Side-chain substitutions in a nanobody designed against a hemerythrin-like protein

The target is a hemerythrin-like domain-containing protein from Pseudonocardiaceae.

Target sequence: MTLGELAAVPTPDPGVRLSRERLWDEGTRPRAPHDPGGRGYTPRQQAAGRRLIEVHDLIRAELAQLRGLLADLESGVLGAAAARDRLHTLVLRRAGTPTGGYCQAFCRLVVLHHHREDTDVFPGLRRFDPRLGAVVDRLEAEHTALHGLVDRIDRVLVEQPLDPARLRAAVDLLTDALLSHLSYEEHELVEPLARLWG

Starting nanobody, numbered sequentially along the chain: EVQLVESGGGLVQTGGSLRLSCTASGSISRFLIMGWYRQVPGTQYELVAGIYEEGYTLYEDSVKGRFTISRDNAKNTLYLQMNSLKPEDTGMYYCAGLDESTMFLSWGQGTQVTVSS

Predicted complex (target, then binder):
């Protein structure tokens, strides 16, 4: 079996900040020791490291869709009722998913991903490498804050009339926080996950 | 464990159409989202289109209005209708599904799409 470099490369945070508000202080994020990739990884380890980024890329695609919808709403191309319809799904309400407003279809991916991380992946990482404990604690705290912001967006979406400025403010903050969070998680966890799952 | 098998790729002229199919060995209701990805060799995978079990869809900007994703749960099959094809649509197209219980993607083996001028 030929060993290779870890092919999964964390997605950089673009560094652009759209909101003046902050959910957290990024400067206080803990870092954990990592095993440098100098000795190589098996094909199975390489595949395992990619899994996190693959899910995060779906989340990034959903965020891009949300931002496009907001732009259409602001320009008048899309009315408020049509915007709510794009975000709403009756199936989520009927399938026993937590009830809420219009953001449920978009937010379902984020919420389910974080739920699996908090209940399965993160406990596994703590057992695998206790040096990751502080990083995992911080990621869980960021999940809580992000879910609060998702709830805030949902509340704005159900307002009559819909206030596009309040929606823009919340979506900009979500964009900043979520992209920063995903990059931080990838930077810290892709290599340990390659070893744990490989 | 669910295997995904793509078909329908091939060579087509600019402006032409293709329909990709992805048949699963088990129920596709297990997937939170299914989608089509494409890759030009040496580049990252790009999500082209996705569809949730309940029918909510998403599309990459460059294919909006030209591509249509759909699913047939009874046949355990995902489709991608590709119209008005351009040379930049050339690539290997992969079917993938995000398993709701594991939150991992299951991948097909891919089907080649080549759009000639």
């Amino acid at each position: 079996m030929t060993l290779g470099e870890l092919a999964a490369v964390p997605t950089p945070d673009p560094g652009v900040r759209l909101s003046r508000e902050r959910l957290w202080d990024e400067g206080t994020r803990p870092r954990a020791p990592h095993d440098p990739g100098g000795r190589g990884y098996t094909p199975r380890q390489q595949a395992a490291g990619r899994r996190l980024i693959e899910v995060h890329d779906l989340i990034r695609a959903e965020l891009a869709q949300l931002r496009g919808l907001l732009a259409d709403l602001e320009s008048g191309v899309l009315g408020a009722a049509a915007a709510r319809d794009r975000l709403h799904t009756l199936v989520l309400r009927r399938a026993g998913t937590p009830t809420g407003g219009y953001c449920q279809a978009f937010c379902r991916l984020v919420v389910l991903h974080h739920h699996r991380e908090d209940t399965d992946v993160f406990p596994g990482l703590r057992r695998f490498d206790p040096r990751l404990g502080a990083v995992v604690d911080r990621l869980e705290a960021e999940h809580t804050a992000l879910h609060g912001l998702v709830d805030r967006i949902d509340r704005v979406l159900v307002e009559q009339p819909l206030d596009p400025a309040r929606l823009r403010a919340a979506v900009d903050l979500l964009t900043d926080a979520l992209l920063s969070h995903l990059s931080y998680e990838e930077h810290e966890l892709v290599e340990p996950l390659a070893r744990l799952w490989g | 464990e669910v295997q995904l098998v793509e078909s329908g790729g091939g060579l087509v002229q600019t402006g032409g159409s293709l329909r990709l199919s992805c048949t699963a060995s088990g129920s596709i209701s297990r997937f939170l989202i299914m989608g089509w990805y494409r890759q030009v060799p040496g580049t990252q995978y790009e999500l082209v289109a996705g569809i949730y079990e309940e029918g909510y869809t998403l599309y990459e900007d460059s294919v909006k209005g030209r591509f249509t994703i759909s699913r047939d749960n009874a046949k355990n099959t995902l489709y991608l209708q590709m119209n008005s094809l351009k040379p930049e649509d050339t690539g290997m197209y992969y079917c993938a599904g995000l398993d709701e219980s594991t939150m991992f993607l299951s991948w097909g083996q891919g089907t080649q799409v080549t759009v000639s001028s």

All structures and binding outcomes here are computed predictions, with no measurement behind them.

1. The first mutant combines L32W in CDR1 with T102W in CDR3. Binder L32 lies against target R108, L109 and L112, while T102 makes a backbone hydrogen bond to target R116. With these substitutions, the binder is predicted to hold the target far less firmly than the starting design does. No reliable pose emerges, possibly because one or both tryptophans are too bulky.

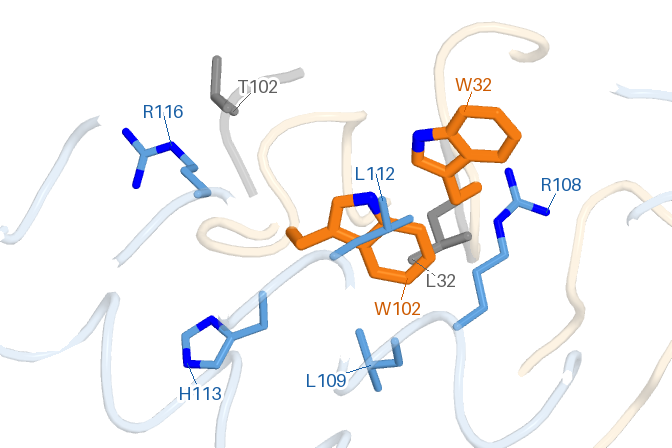
L32W and T102W laid onto the earlier pose near target R108, L112 and R116, with old side chains gray, new ones orange and target residues blue. Each close-up shows one of several predicted models, with close polar atoms joined by dashes; a bond that most other predictions lack is treated as absent in the text.

2. T102L and F104L alter CDR3, where T102 bonds to target R116 and F104 rests on target R51 and W197. The pair is predicted to destabilize binding. L102 reaches target L112 and H113, but L104 finds no stable partner, and the binder shifts, loosening L32's contacts. Leucine probably replaces the flat aromatic face poorly.

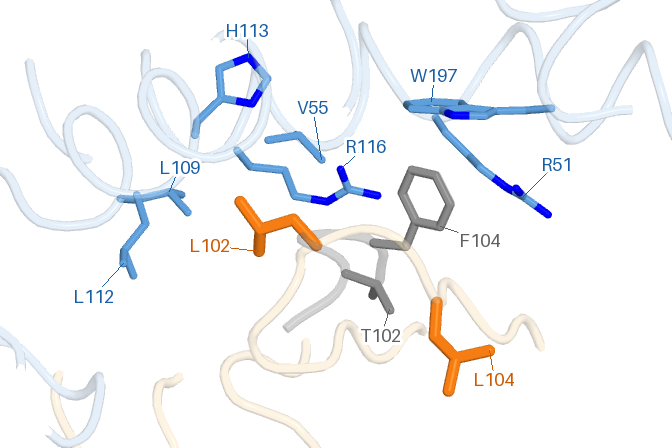
T102L and F104L with target R51, L112, H113 and W197.

3. Y56I replaces a CDR2 tyrosine that touches target A105, and L98E a CDR3 leucine that grazes target V55, L58 and L109. Together they make the modelled binding far worse, and no dependable pose remains. Placing a carboxylate among nonpolar side chains may be costly, though losing the tyrosine could also matter.

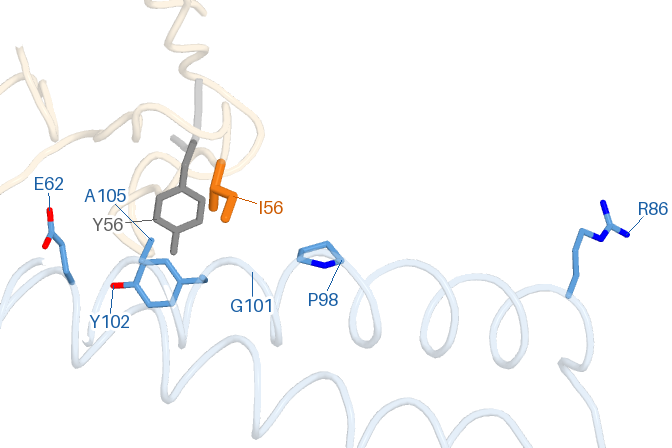
Y56I with target E62, R86 and A105.

4. S101R and L105F both fall in CDR3, where S101 only brushes target R116 and L105 meets target E54. According to the prediction, this mutant binds better and becomes the running best. R101 remains peripheral, whereas F105 covers target V55 and L58 as well as E54, although binder L47 leaves target L58. The ring's wider nonpolar coverage is the likelier benefit, but the substitutions are not separated.

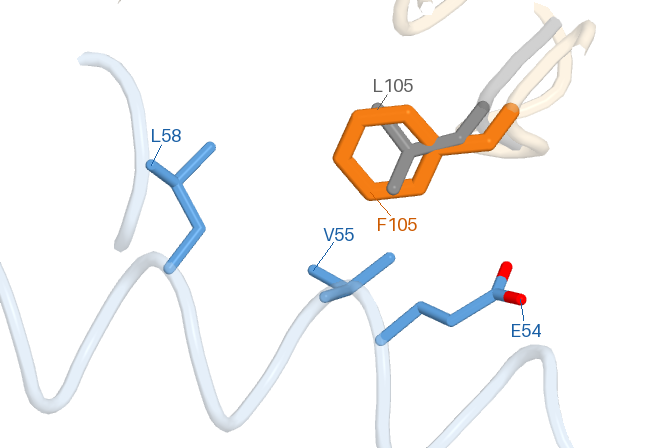
L105F with target E54, V55 and L58.

5. Y52S changes a CDR2 residue that hydrogen-bonds to target E62 and lies against it and A105; L98Y enlarges the leucine near target V55, L58 and L109. The combination is predicted to be strongly detrimental, with no credible pose. Serine may be too short to reach E62, and tyrosine too large for position 98.

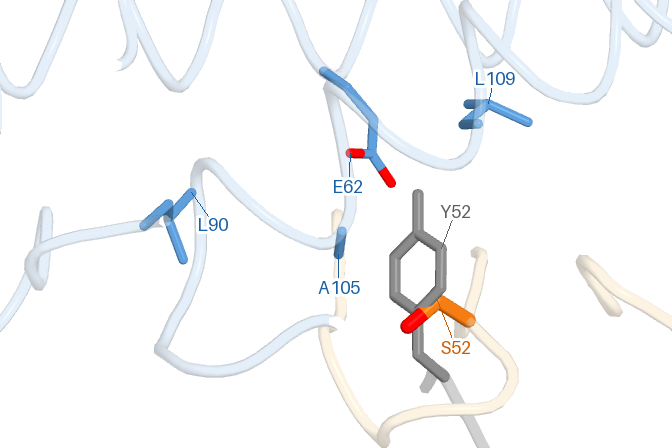
Y52S with target E62, A105 and L109.

6. L32E adds charge beside target R108, L109 and L112, while E54I removes the CDR2 glutamate that pairs with target R108. Predicted binding decreases sharply. E32 forms its own salt bridge to R108, but I54 scarcely reaches target L92, and binder E100 loses its bridge to R108. The new ion pair apparently cannot repay the lost bridges and leucine packing.

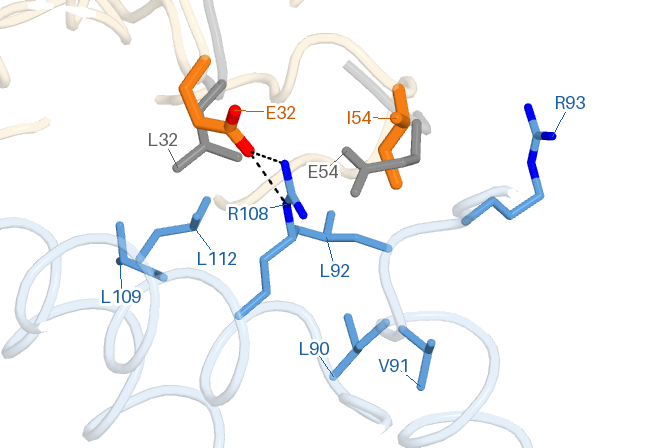
L32E and E54I with target L92, R108, L109 and L112.

7. F104L and F105L replace the rings lying on target R51, R116 and W197 and on target E54, V55 and L58, respectively. In the model, the binder now holds the target less firmly. L104 retains only R51 and L105 only target E54. Despite some new contacts elsewhere, the smaller side chains seem to leave useful surface uncovered.

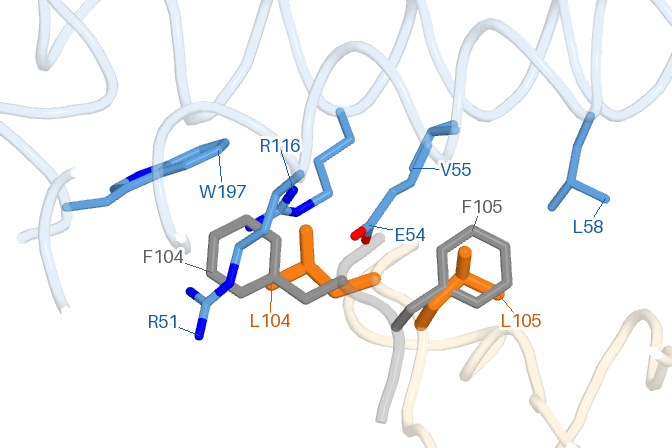
F104L and F105L with target R51, E54, V55, L58 and W197.

8. Y52K replaces the tyrosine bonded to target E62, and F105I the ring over target E54, V55 and L58. The predicted effect is severely destabilizing, and the binder has no trustworthy placement. Lysine could in principle pair with E62, but neither new residue offers an aromatic face, which may explain the loss.

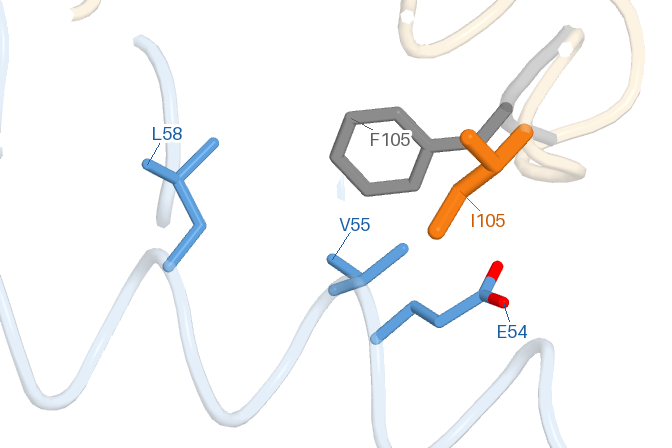
F105I laid onto the earlier pose beside target E54, V55 and L58.

9. Y59Q alters a CDR2 residue with a backbone hydrogen bond to target Q65, and M103Y a CDR3 residue lying along target L112, H113 and R116. These substitutions make the predicted binding worse. Y103 gains target V55 and hydrogen bonds to H113 but gives up L112, while Q59 hardly meets Q65, which bonds to binder T57 instead. The contacts do not clearly explain the decline.

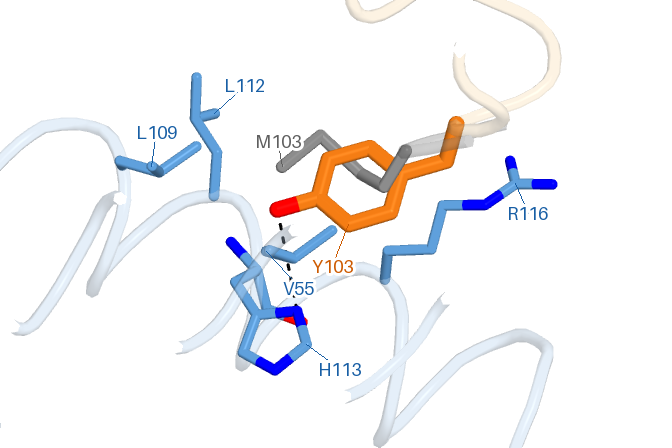
M103Y with target V55, L112, H113 and R116.

10. T102Y enlarges the residue bonded to target R116, and F105H changes the ring on target E54, V55 and L58. This mutant is predicted to bind far worse than the running best and yields no reliable pose. Tyrosine may crowd position 102, as tryptophan may have done, and polar histidine probably suits valine and leucine neighbours poorly.

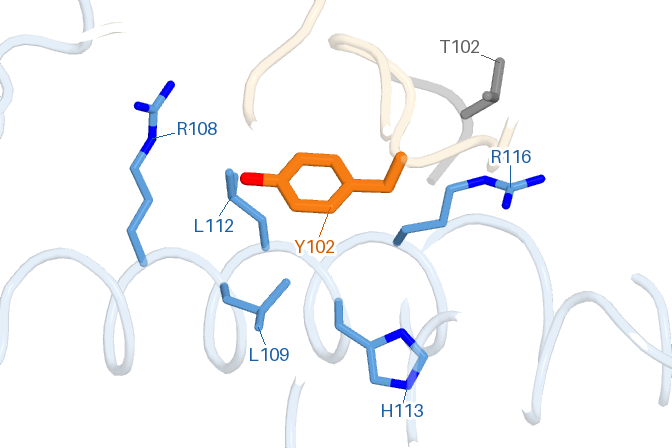
T102Y laid onto the earlier pose near target L112, H113 and R116.

11. L32Q replaces the leucine against target R108, L109 and L112, and E54L the binder's glutamate paired with R108. The computed effect on binding is highly detrimental, leaving the pose unresolved. A plausible reading is that a polar group now faces leucines while a nonpolar one faces arginine.

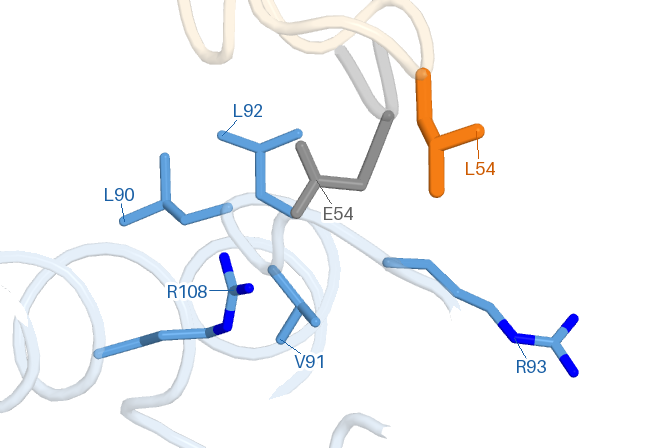
E54L with target L90, L92 and R108.

12. E54F also replaces the binder's salt bridge to target R108, and M103L the methionine along target L112, H113 and R116. Expected affinity falls steeply. F54 settles on target T89 and A105, L103 loses H113, and binder L32 loses target L109. As with isoleucine and leucine at position 54, nonpolar surface seems an inadequate exchange for the charge.

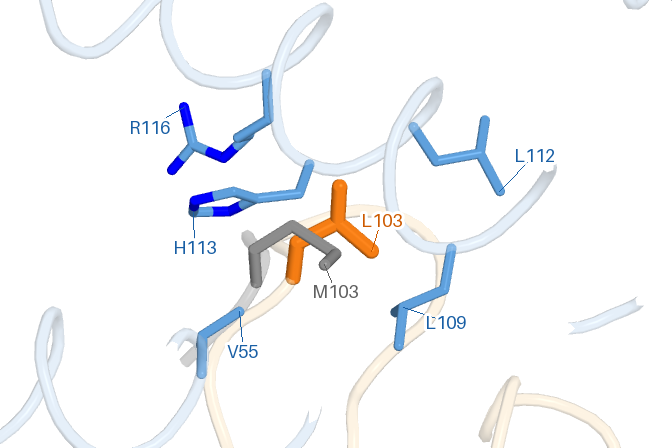
M103L with target L112, H113 and R116.

13. L98V shortens the leucine near target V55, L58 and L109, while F105W enlarges the ring on target E54, V55 and L58. The binder is predicted to hold the target much less firmly, with no convincing pose. Since both residues face the same patch, its fit may be sensitive to side-chain size and shape.

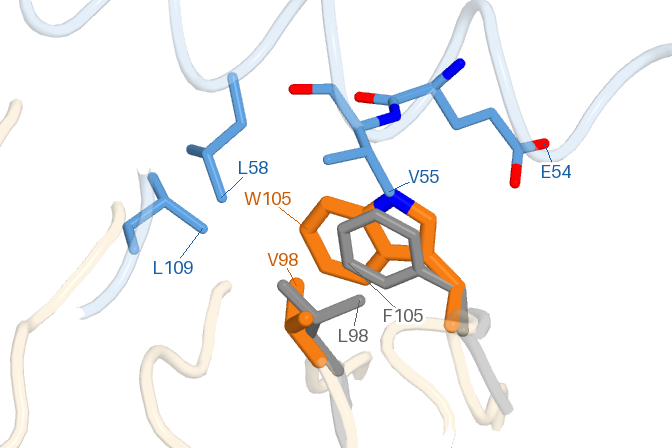
L98V and F105W with target E54, V55, L58 and L109.

14. L32D changes the leucine on target R108, L109 and L112, and R101K the arginine that skims target R116. The prediction is a large destabilization. K101 stays peripheral, D32 only grazes R108, and the binder shifts away from target A105 and Q65. Because the change at 101 is conservative, lost leucine packing is the likelier cause.

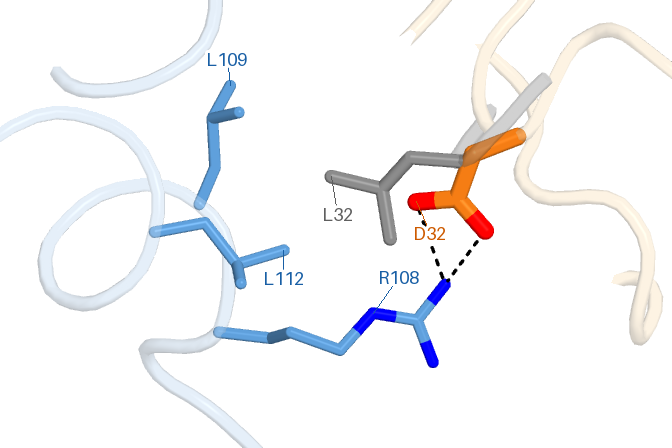
L32D with target R108, L109 and L112.

15. Y56V replaces the tyrosine contacting target L90 and A105 in the running best, and L98E again charges the position near target V55, L58 and L109. Modelled binding becomes far worse, without a dependable pose. The result echoes mutant 3, but both remove Y56 and introduce E98, so the causes remain entangled.

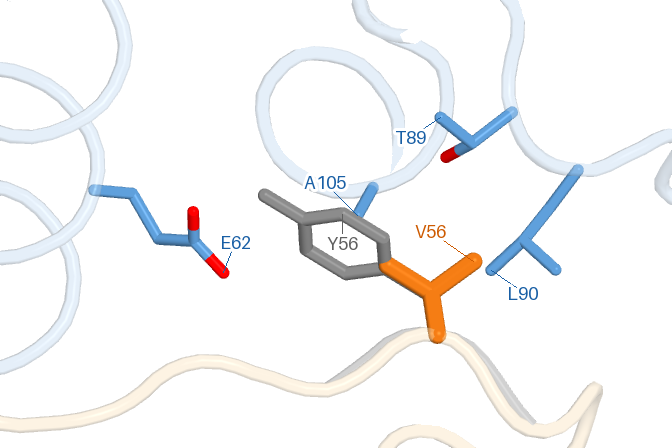
Y56V laid onto the earlier pose near target T89, L90 and A105.

16. E53D shortens a CDR2 glutamate paired with target R94, and E100M replaces a CDR3 glutamate that bridges target R94 and R108 and touches L112. This mutant is predicted to bind better and becomes the running best. D53 pairs with R108, M100 only brushes it, and binder E54 gains a hydrogen bond to the backbone of target A105. Removing one acid may let the CDR2 acids arrange themselves better around R108.

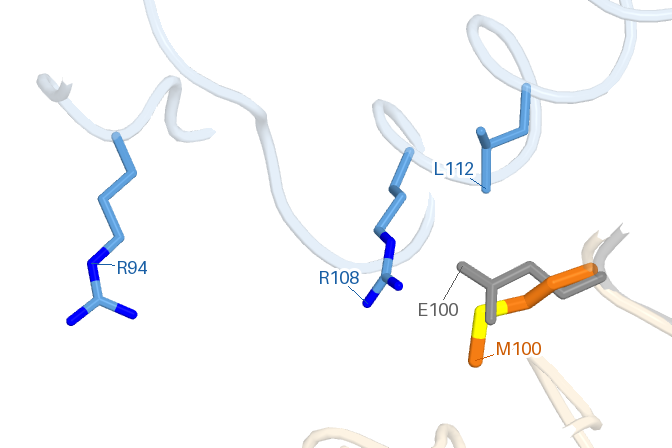
E100M with target R94, R108 and L112.

17. D53E restores glutamate at a position now paired with target R108, and L58R replaces the binder's CDR2 leucine lying on target E62. The pair is computed to be beneficial and is carried forward as the running best. E53 keeps the bridge to R108, while R58 lies along target E62 and Q65 and forms a salt bridge with E62. Binder F104 adds contact with target R116, and F105 loses target V55. Arginine probably helps by keeping the packing while complementing the acid.

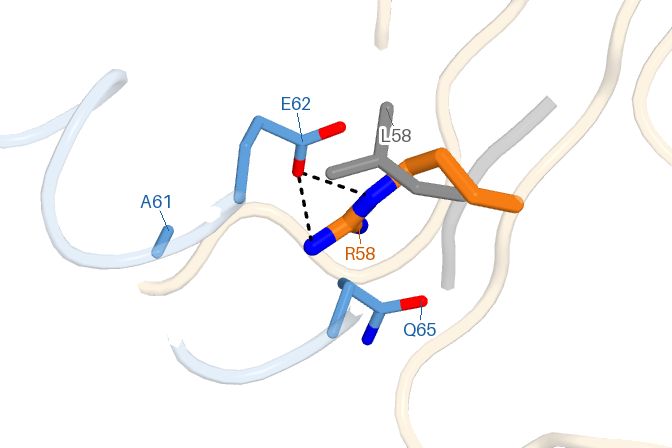
L58R with target A61, E62 and Q65.

18. Y52H replaces the tyrosine bonded to target E62, and E53W the glutamate paired with target R108. Predicted binding drops markedly, and no credible pose is found. Histidine may lack the reach of tyrosine, while tryptophan adds bulk and removes a complementary charge.

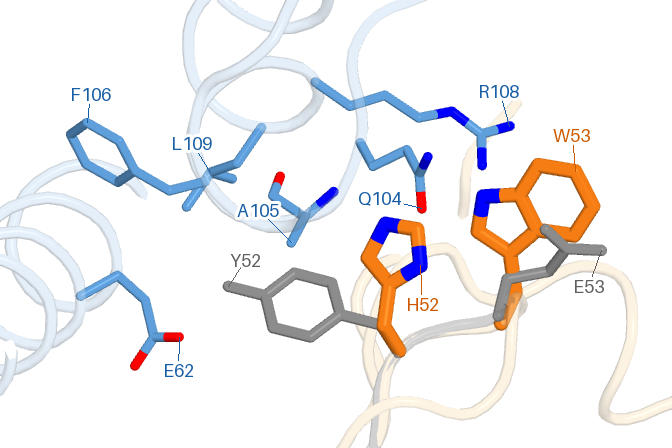
Y52H and E53W laid onto the earlier pose near target E62, A105 and R108.

The best design overall is mutant 17, which carries L58R, E100M, S101R and L105F and is predicted to bind far better than the starting nanobody.

Final sequence: EVQLVESGGGLVQTGGSLRLSCTASGSISRFLIMGWYRQVPGTQYELVAGIYEEGYTRYEDSVKGRFTISRDNAKNTLYLQMNSLKPEDTGMYYCAGLDMRTMFFSWGQGTQVTVSS

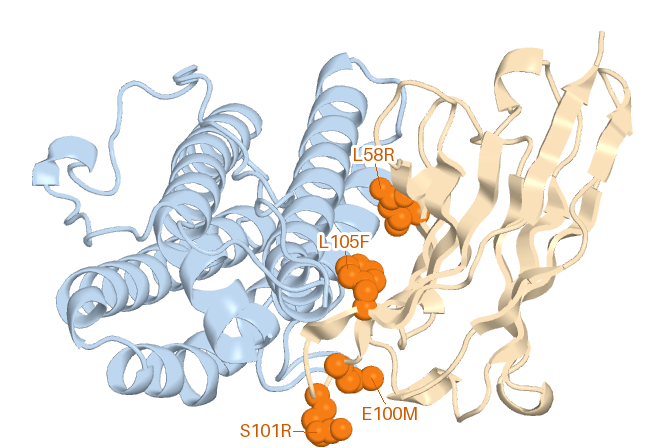
The final complex, with the target pale blue, the binder pale orange and side chains that differ from the start as orange spheres.

For this target, the predictions favor charges matched to particular partners: acids at binder positions 53 and 54 facing target R108, and arginine at 58 facing target E62. An acid at 100 appears dispensable, and R101 has no clear role. They also favor keeping Y52 against target E62 and A105, Y56 against target R86, T89 and L90, and the backbone hydrogen bonds from Y59 and T102 to target Q65 and R116.

The remaining interface favors nonpolar side chains of suitable size: L32 on target R108, L109 and L112, M103 on target L112, H113 and R116, and phenylalanines at 104 and 105, covering target R51, R116 and W197 and target E54 and L58, respectively. Binder L98 seems worth keeping despite its light contacts, since every mutant that replaces it loses a reliable pose.

The predictions disfavor polar or very bulky residues at binder position 32, nonpolar residues at 54, large aromatics at 102, and replacing the rings at 52, 56, 104 and 105. Because every mutant changes two positions, these preferences are inferences from paired substitutions.